Client: The target is a GNAT family acetyltransferase from Streptococcus. The site is a largely nonpolar patch of helices and loops, with several basic side chains.

Target sequence: MLISNGDMEKRPVRLLSKEYKKVKKLYESAFPAYERLPYLPLVLLATRKNTHFDAYYDGDTFCGFTYSVMSKEAVYILFLAVNDVHRGKGYGSAILEDFKERAGQRALVLTIEPLESDAKNYDERLKRLTFYERNGFKATPYTYHEGKEYYTVLATHDHLDEKELETLFKRAICYMVPVKLTK

Starting minibinder, 67 residues: GEEAELERRAYVRLARRFILAAEGEGEVEDPEDLREPVRLYLIHVAEHSGDDPDLQRRAREAAERLA

Modelled complex:
């Protein structure tokens, strides 16, 4: 079954909303602890300008969520998760099409675990990379460092200013951990 | 487990960073729209850190400074 692009409703995730518990559950199942930031600060920081923490619905069906921070030049998607029950229905691609529409001329940017031959979750990393490549993302020359973790930077555009991008990454997590961008 | 420990460390580390900023030993980066989210977070830390009285007291005091 396929869903039509642009049909999805978004609802903001707020402390006193029913989305708070739904999204928390999916966040904790979708991201291993080493990738997670503390949930409460994420919800609170989503009240900042140009920050969006959204639950996605197809009618009454909770499909997934995103957490994003926007600048003049780029939209950084910090987290994107599709509800496990609904995987394989095109919801991930539909969410990314929503972002492409909202971004206008801005690049979409995100990070994924690098494709390393000795990774215990190699197949999952490959599936993630393949999914984003199908949706118009490609690897940049940048590696994103967040504390001791490192990730490949993917983007929809070729020309991303390194310092502007690093500033966006740092601001997105409110400097919770040390952030650095390298080539 | 290891996952819970990593999450707890990140929770405490973020709290300490915000406490130091409120005490004037660092800056709260980003503008005015950070004060309220940080304040609310420190209130939550104070309410849930009964096992660490120094953290609890400092979080409460820092939240007051940001009010």
């Amino acid at each position: 079954m396929l869903i039509s692009n642009g049909d999805m409703e978004k609802r903001p995730v707020r402390l006193l909303s029913k989305e708070y518990k739904k999204v928390k559950k999916l966040y904790e199942s979708a991201f291993p602890a080493y990738e997670r930031l503390p949930y409460l600060p994420l919800v609170l920081l989503a009240t900042r300008k140009n920050t969006h923490f959204d639950a996605y619905y197809d009618g009454d069906t909770f499909c997934g969520f995103t957490y994003s921070v926007m600048s003049k030049e780029a939209v950084y998607i910090l987290f994107l998760a599709v509800n496990d029950v609904h995987r394989g229905k095109g919801y991930g691609s539909a969410i990314l099409e929503d972002f492409k529409e909202r971004a206008g001329q801005r690049a979409l940017v995100l990070t994924i675990e690098p494709l390393e031959s000795d990774a215990k979750n190699y197949d999952e990393r490959l599936k993630r990379l393949t999914f984003y490549e199908r949706n118009g993302f490609k690897a940049t020359p940048y590696t994103y460092h967040e504390g001791k973790e490192y990730y490949t930077v993917l983007a929809t555009h070729d020309h991303l200013d390194e310092k502007e991008l690093e500033t966006l990454f740092k601001r997105a997590i409110c400097y919770m951990v040390p952030v650095k961008l390298t080539k | 487990g290891e996952e819970a420990e990593l999450e707890r460390r990140a929770y405490v580390r973020l709290a300490r960073r915000f406490i130091l900023a409120a005490e004037g030993e660092g800056e709260v980066e980003d503008p005015e729209d950070l004060r309220e989210p940080v304040r609310l977070y420190l209130i939550h830390v104070a309410e849930h850190s009964g096992d660490d009285p120094d953290l609890q007291r400092r979080a409460r005091e820092a939240a007051e400074r940001l009010a």

How do they fit together?

Consultant: All structures and binding outcomes here are computed, not measured. The binder's first helix runs past target Ala33, Arg36, Pro38 and Pro41 and meets the target loop from Cys174 to Met176. Its second helix lies against target Leu40, Pro41, Leu44 and Leu45, reaching Arg48 and Lys49. This starting design is the current lead.

Client: The first mutant is D30E. Binder Asp30 is in a loop and has no lasting contact with the target. What happens?

Consultant: It scores level with the current lead and is not kept. Glu30 finds no partner either, so a longer side chain of the same charge probably matters little.

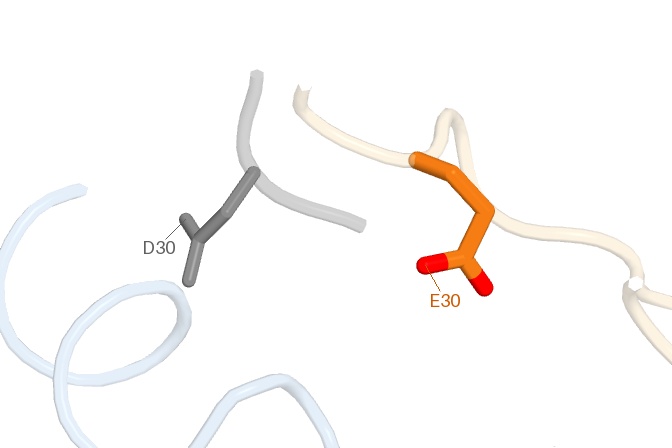
D30E, with the old binder laid onto the new pose, the old side chain gray and the new orange; target residues, blue in close-ups, are too distant to appear. The close-ups each come from a single predicted structure, whose polar contacts are dashed; only those that persist from model to model count as bonds in the text.

Client: What about H44N? Binder His44, in the second helix, rests on target Leu40.

Consultant: This replacement is predicted to impair binding. The mutant cannot be placed reliably, so its contacts are unknown, but asparagine may be too small to cover the leucine as the ring does.

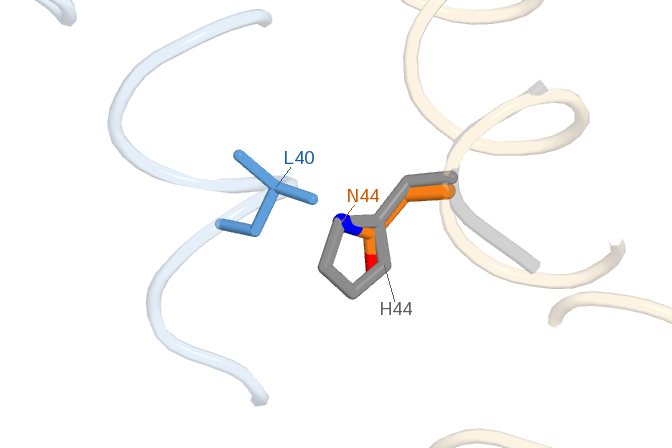
H44N laid onto the earlier pose, beside target Leu40.

Client: And E29M, where the binder's loop glutamate lies against target Tyr175?

Consultant: The mutant is expected to be a weaker binder, and its position on the target is uncertain. Methionine could in principle pack against a tyrosine, so the loss hints that glutamate's charge is useful near this basic site.

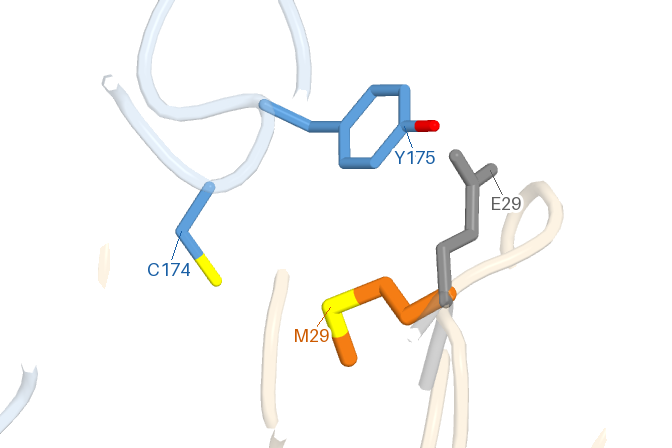
E29M with target Cys174 and Tyr175.

Client: A21I changes a first-helix alanine with no regular target contact. How does it fare?

Consultant: It scores far above the starting design and becomes the current lead. Ile21 only grazes target Cys174, but binder Val28 now meets target Tyr175. The larger nonpolar side chain may help settle the binder's loop, since its own contact seems too slight to explain the gain.

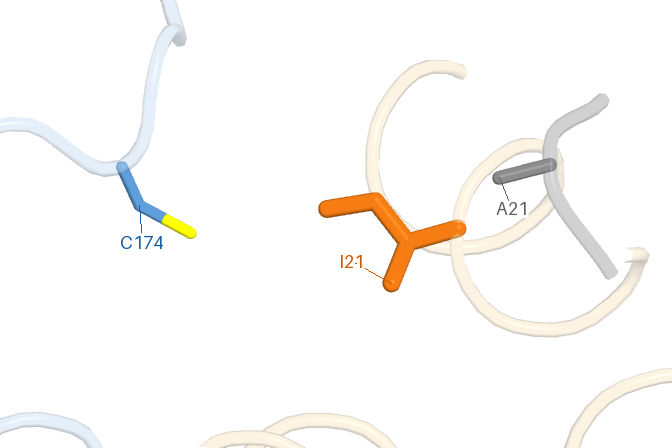
A21I with target Cys174.

Client: Next come E3Y and P37L together. Binder Glu3, in the first helix, touches target Ala33 and forms a salt bridge with Arg36. Binder Pro37, in the second, sits against target Leu44 and Leu45.

Consultant: The pair is predicted to impair binding severely, and no dependable arrangement emerges. Losing the salt bridge or crowding the target leucines could be responsible, but the two effects cannot be separated.

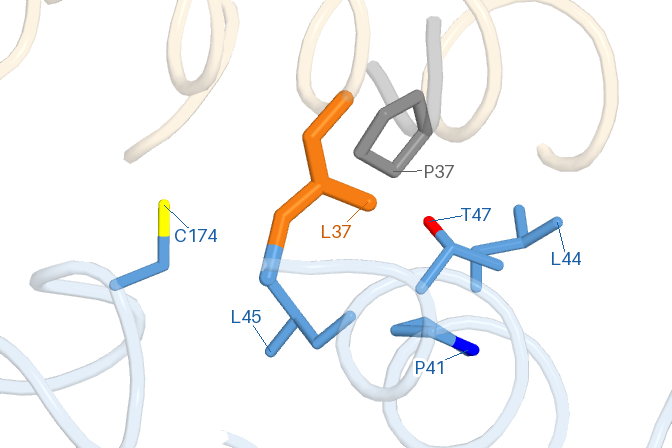
P37L with target Pro41, Leu44, Leu45, Thr47 and Cys174.

Client: What of F18I with E29N? In the current lead, first-helix Phe18 contacts target Leu45 and Cys174, while binder Glu29 touches target Thr167 and pairs with Arg171.

Consultant: This mutant is expected to be a much weaker binder, with no trustworthy placement. It gives up both an aromatic ring on a nonpolar surface and a charge opposite an arginine, and either might matter.

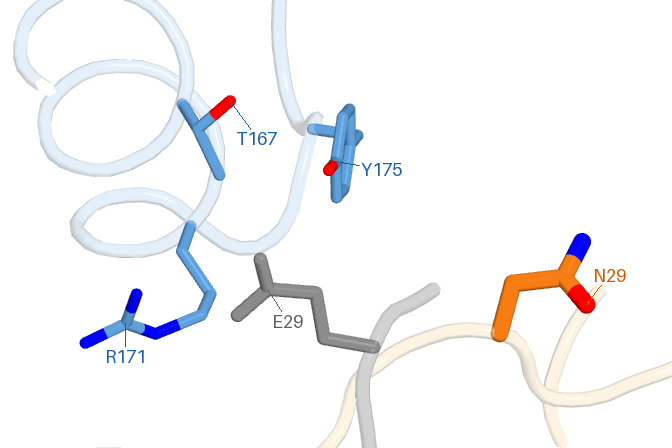
E29N with target Thr167, Arg171 and Tyr175.

Client: And F18L with P37M? These replace the same binder ring on target Leu45 and Cys174, and the proline on target Leu44 and Leu45.

Consultant: The mutant scores far below the current lead, and its contacts are unresolved. Both new side chains are nonpolar, which suggests that shape matters at one or both positions.

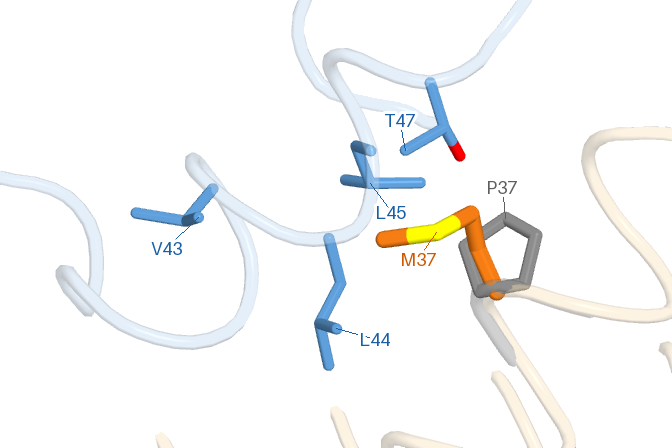
P37M laid onto the earlier pose, with target Val43, Leu44, Leu45 and Thr47.

Client: Y41F removes the hydroxyl from binder Tyr41, a second-helix residue touching target Leu40, Pro41 and Leu44. What follows?

Consultant: It is predicted to improve binding, and joins A21I in the current lead. Phe41 keeps a steady contact only with target Pro41, so added contacts do not explain the gain. Perhaps this nonpolar patch prefers a ring with no hydroxyl to pull away from water.

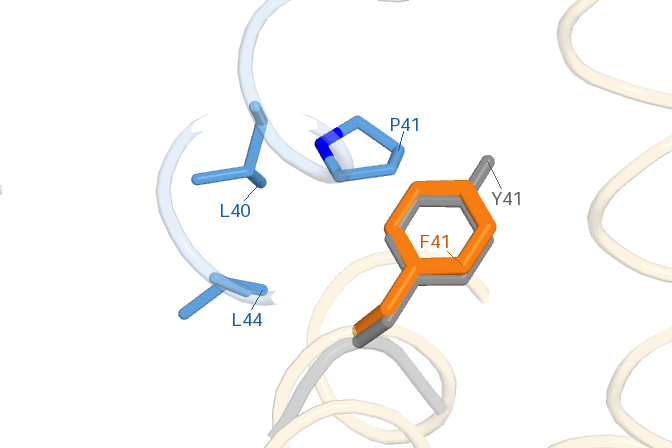
Y41F with target Leu40, Pro41 and Leu44.

Client: How about P37Q with H44L? In the binder's second helix, Pro37 meets target Leu44 and Leu45, and His44 meets target Leu40.

Consultant: A much weaker binder is expected, and the complex has no well-defined geometry. Polar glutamine may suit the leucines poorly, although removing the histidine could also contribute.

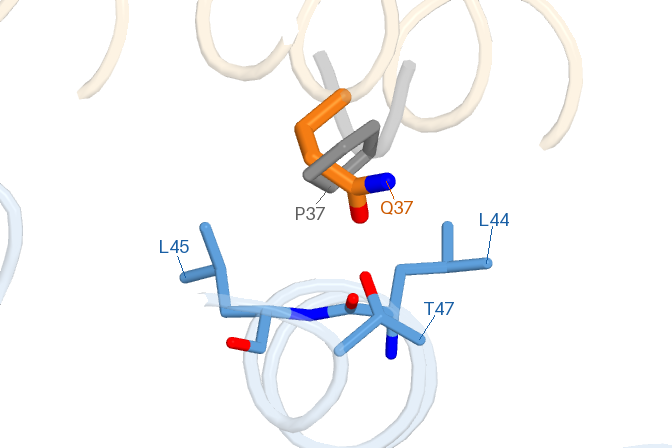
P37Q laid onto the earlier pose, with target Leu44, Leu45 and Thr47.

Client: L34Q alters binder Leu34, which lies against target Arg48 and Cys174 near the start of the second helix. What is the effect?

Consultant: It is predicted to impair binding greatly. Gln34 keeps target Cys174 but loses Arg48. Binder Phe18 also parts from target Leu45, although binder Glu29 gains target Tyr175. A polar amide probably unsettles the nonpolar packing here.

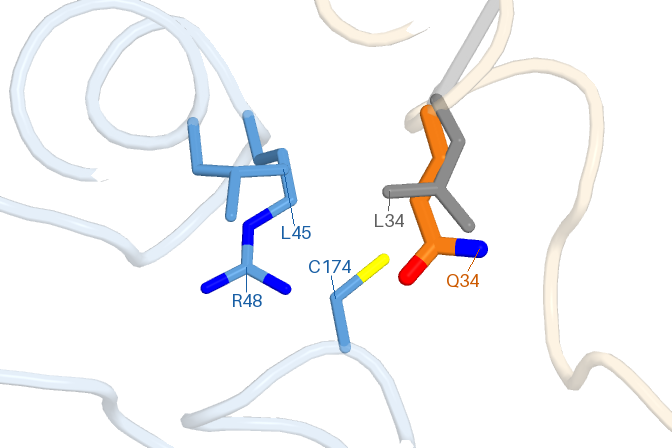
L34Q with target Leu45, Arg48 and Cys174.

Client: Now E3A with R17K, both in the first helix. Binder Glu3 contacts target Ala33 and Arg36, while binder Arg17 leans on target Tyr175 and hydrogen-bonds to its backbone.

Consultant: Predicted binding is about unchanged, so the current lead stays. Ala3 just brushes target Ala33, with no salt bridge, and Lys17 keeps the Tyr175 packing without the hydrogen bond. Neither polar interaction seems essential, though the replacements could offset each other.

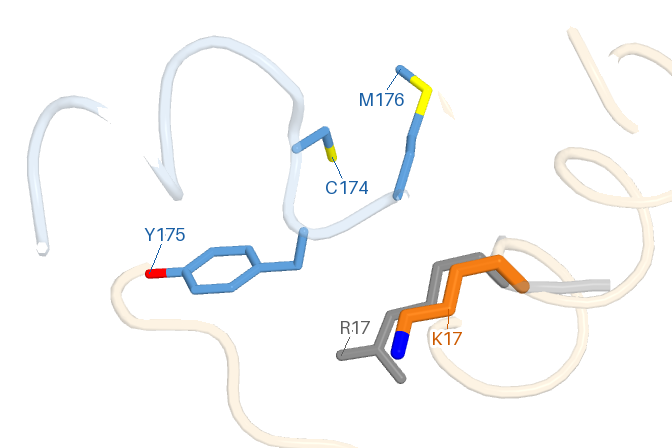
R17K with target Cys174, Tyr175 and Met176.

Client: What does L34V do to the binder leucine that touches target Arg48 and Cys174?

Consultant: It scores about the same as the current lead and is not carried forward. Val34 retains only target Arg48, while binder Glu27 picks up target Tyr175. Set beside the glutamine mutant, this suggests that nonpolar character counts for more than length here.

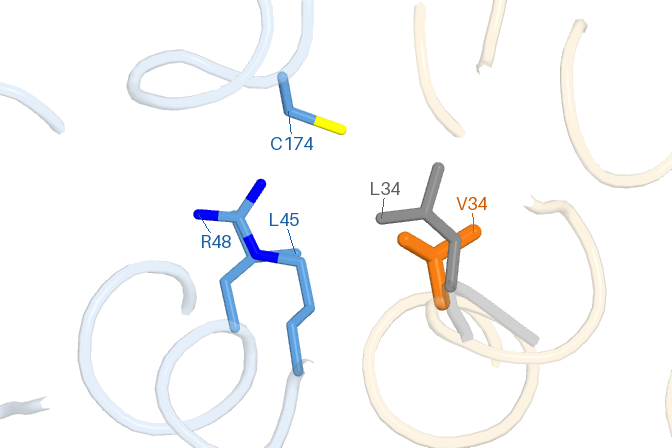
L34V with target Leu45, Arg48 and Cys174.

Client: And E3I combined with L34Q? That changes the binder glutamate at target Ala33 and Arg36, plus the leucine at target Arg48 and Cys174.

Consultant: The combination scores far below the current lead and has no convincing bound position. L34Q causes a large drop by itself, so it could account for this one, leaving the effect of E3I unclear.

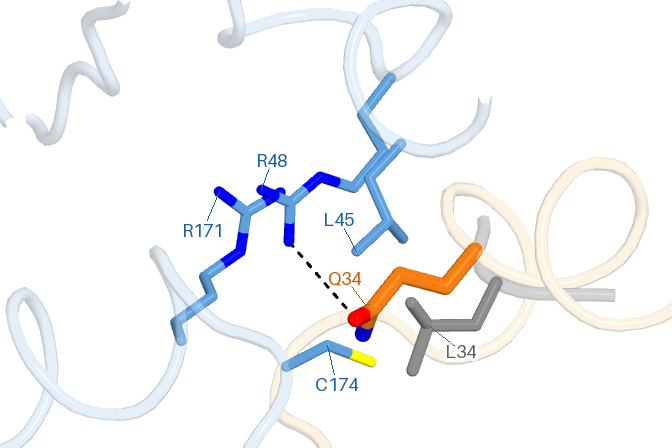
L34Q with target Leu45, Arg48, Arg171 and Cys174.

Client: E23R reverses the charge of binder Glu23, a first-helix residue without a stable target contact. Does it matter?

Consultant: The mutant is expected to bind about as well, and the current lead stands. Arg23 also stays clear of the target, which probably explains the indifference to charge.

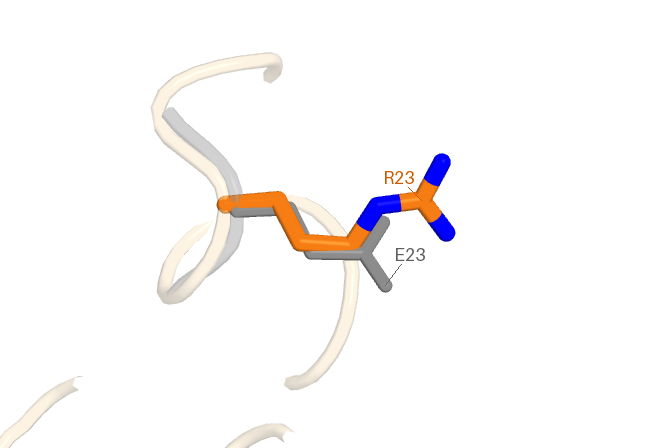
E23R, with no target residue near enough to draw.

Client: What about L6I with G26L? Binder Leu6, in the first helix, touches target Ala33, and Gly26, in the binder's loop, has no consistent target partner.

Consultant: This mutant is expected to be a stronger binder, and both replacements enter the current lead. Ile6 stays on target Ala33, and Leu26 lightly touches target Tyr175. Binder Glu29 gains a backbone hydrogen bond to that tyrosine, while binder Arg17 stops packing against it and binder Glu3 loses its salt bridge to target Arg36. The loop may sit more favorably, but neither replacement can be credited alone.

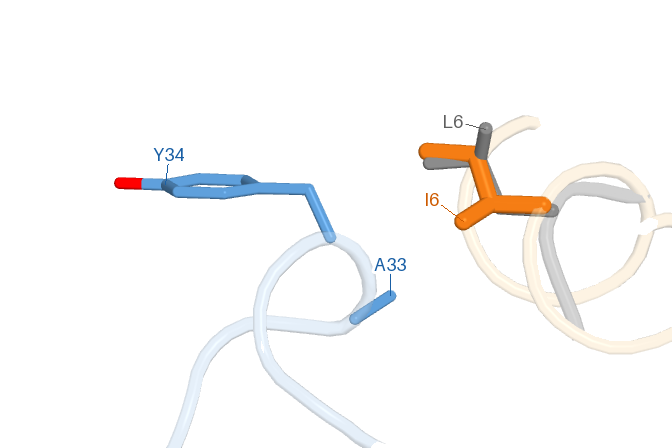
L6I with target Ala33 and Tyr34.

Client: L14A shortens binder Leu14, which contacts target Pro38, Pro41 and Met176 from the first helix. How does it compare?

Consultant: It is predicted to improve binding and becomes the current lead. Ala14 keeps only target Met176, but binder Arg17 gains target Val177 and Pro178, and binder Phe18 gains target Pro41. A smaller side chain may let the helix settle closer, bringing its neighbors into contact.

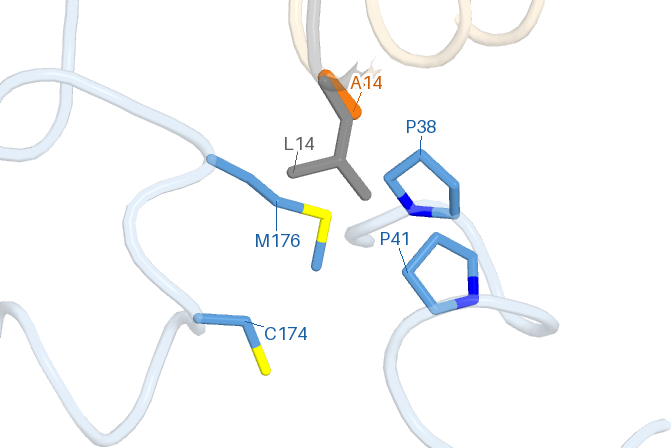
L14A with target Pro38, Pro41, Cys174 and Met176.

Client: Which design ranks highest overall?

Consultant: The one carrying L6I, L14A, A21I, G26L and Y41F. It scores far above the starting design, and its interface is predicted with confidence.

Its sequence is: GEEAEIERRAYVRAARRFILIAEGELEVEDPEDLREPVRLFLIHVAEHSGDDPDLQRRAREAAERLA

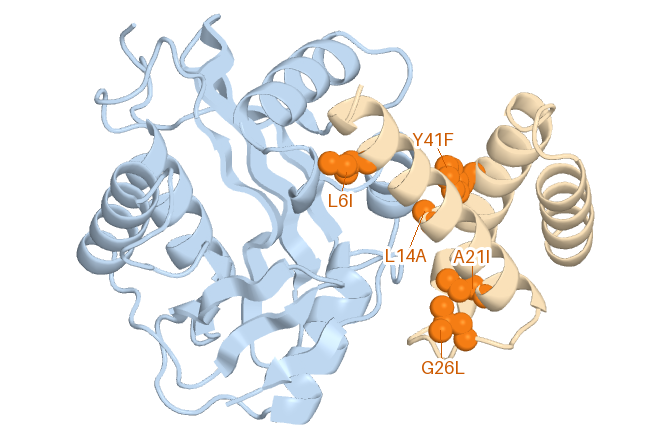
The final complex, with the target pale blue, the binder pale orange and side chains that differ from the start as orange spheres.

Client: So what does this target want from a binder?

Consultant: The predictions favor a closely fitted nonpolar face. Binder Phe18, Leu34, Pro37, Leu40 and Phe41 cover the patch formed by target Leu40, Pro41, Leu44 and Leu45, with binder His44 at its edge. In the binder, small alanine is preferred to leucine at 14, bulkier isoleucine to alanine at 21, and phenylalanine to tyrosine at 41, while Ile6 and Leu26 are favored as a pair.

Binder Arg17, Ile21, Val28 and Glu29 hold the target loop around Tyr175. Acidic side chains answer the target's arginines, with binder Glu29 at Arg171 and binder Glu3 and Glu7 at Arg36, though Glu3 appears dispensable.

The predictions argue against glutamine at binder position 34, where valine is tolerated, and against asparagine at 44 or methionine at 29. They also favor keeping binder Phe18 and Pro37. Every mutant that alters either scores far lower, although neither is ever replaced alone.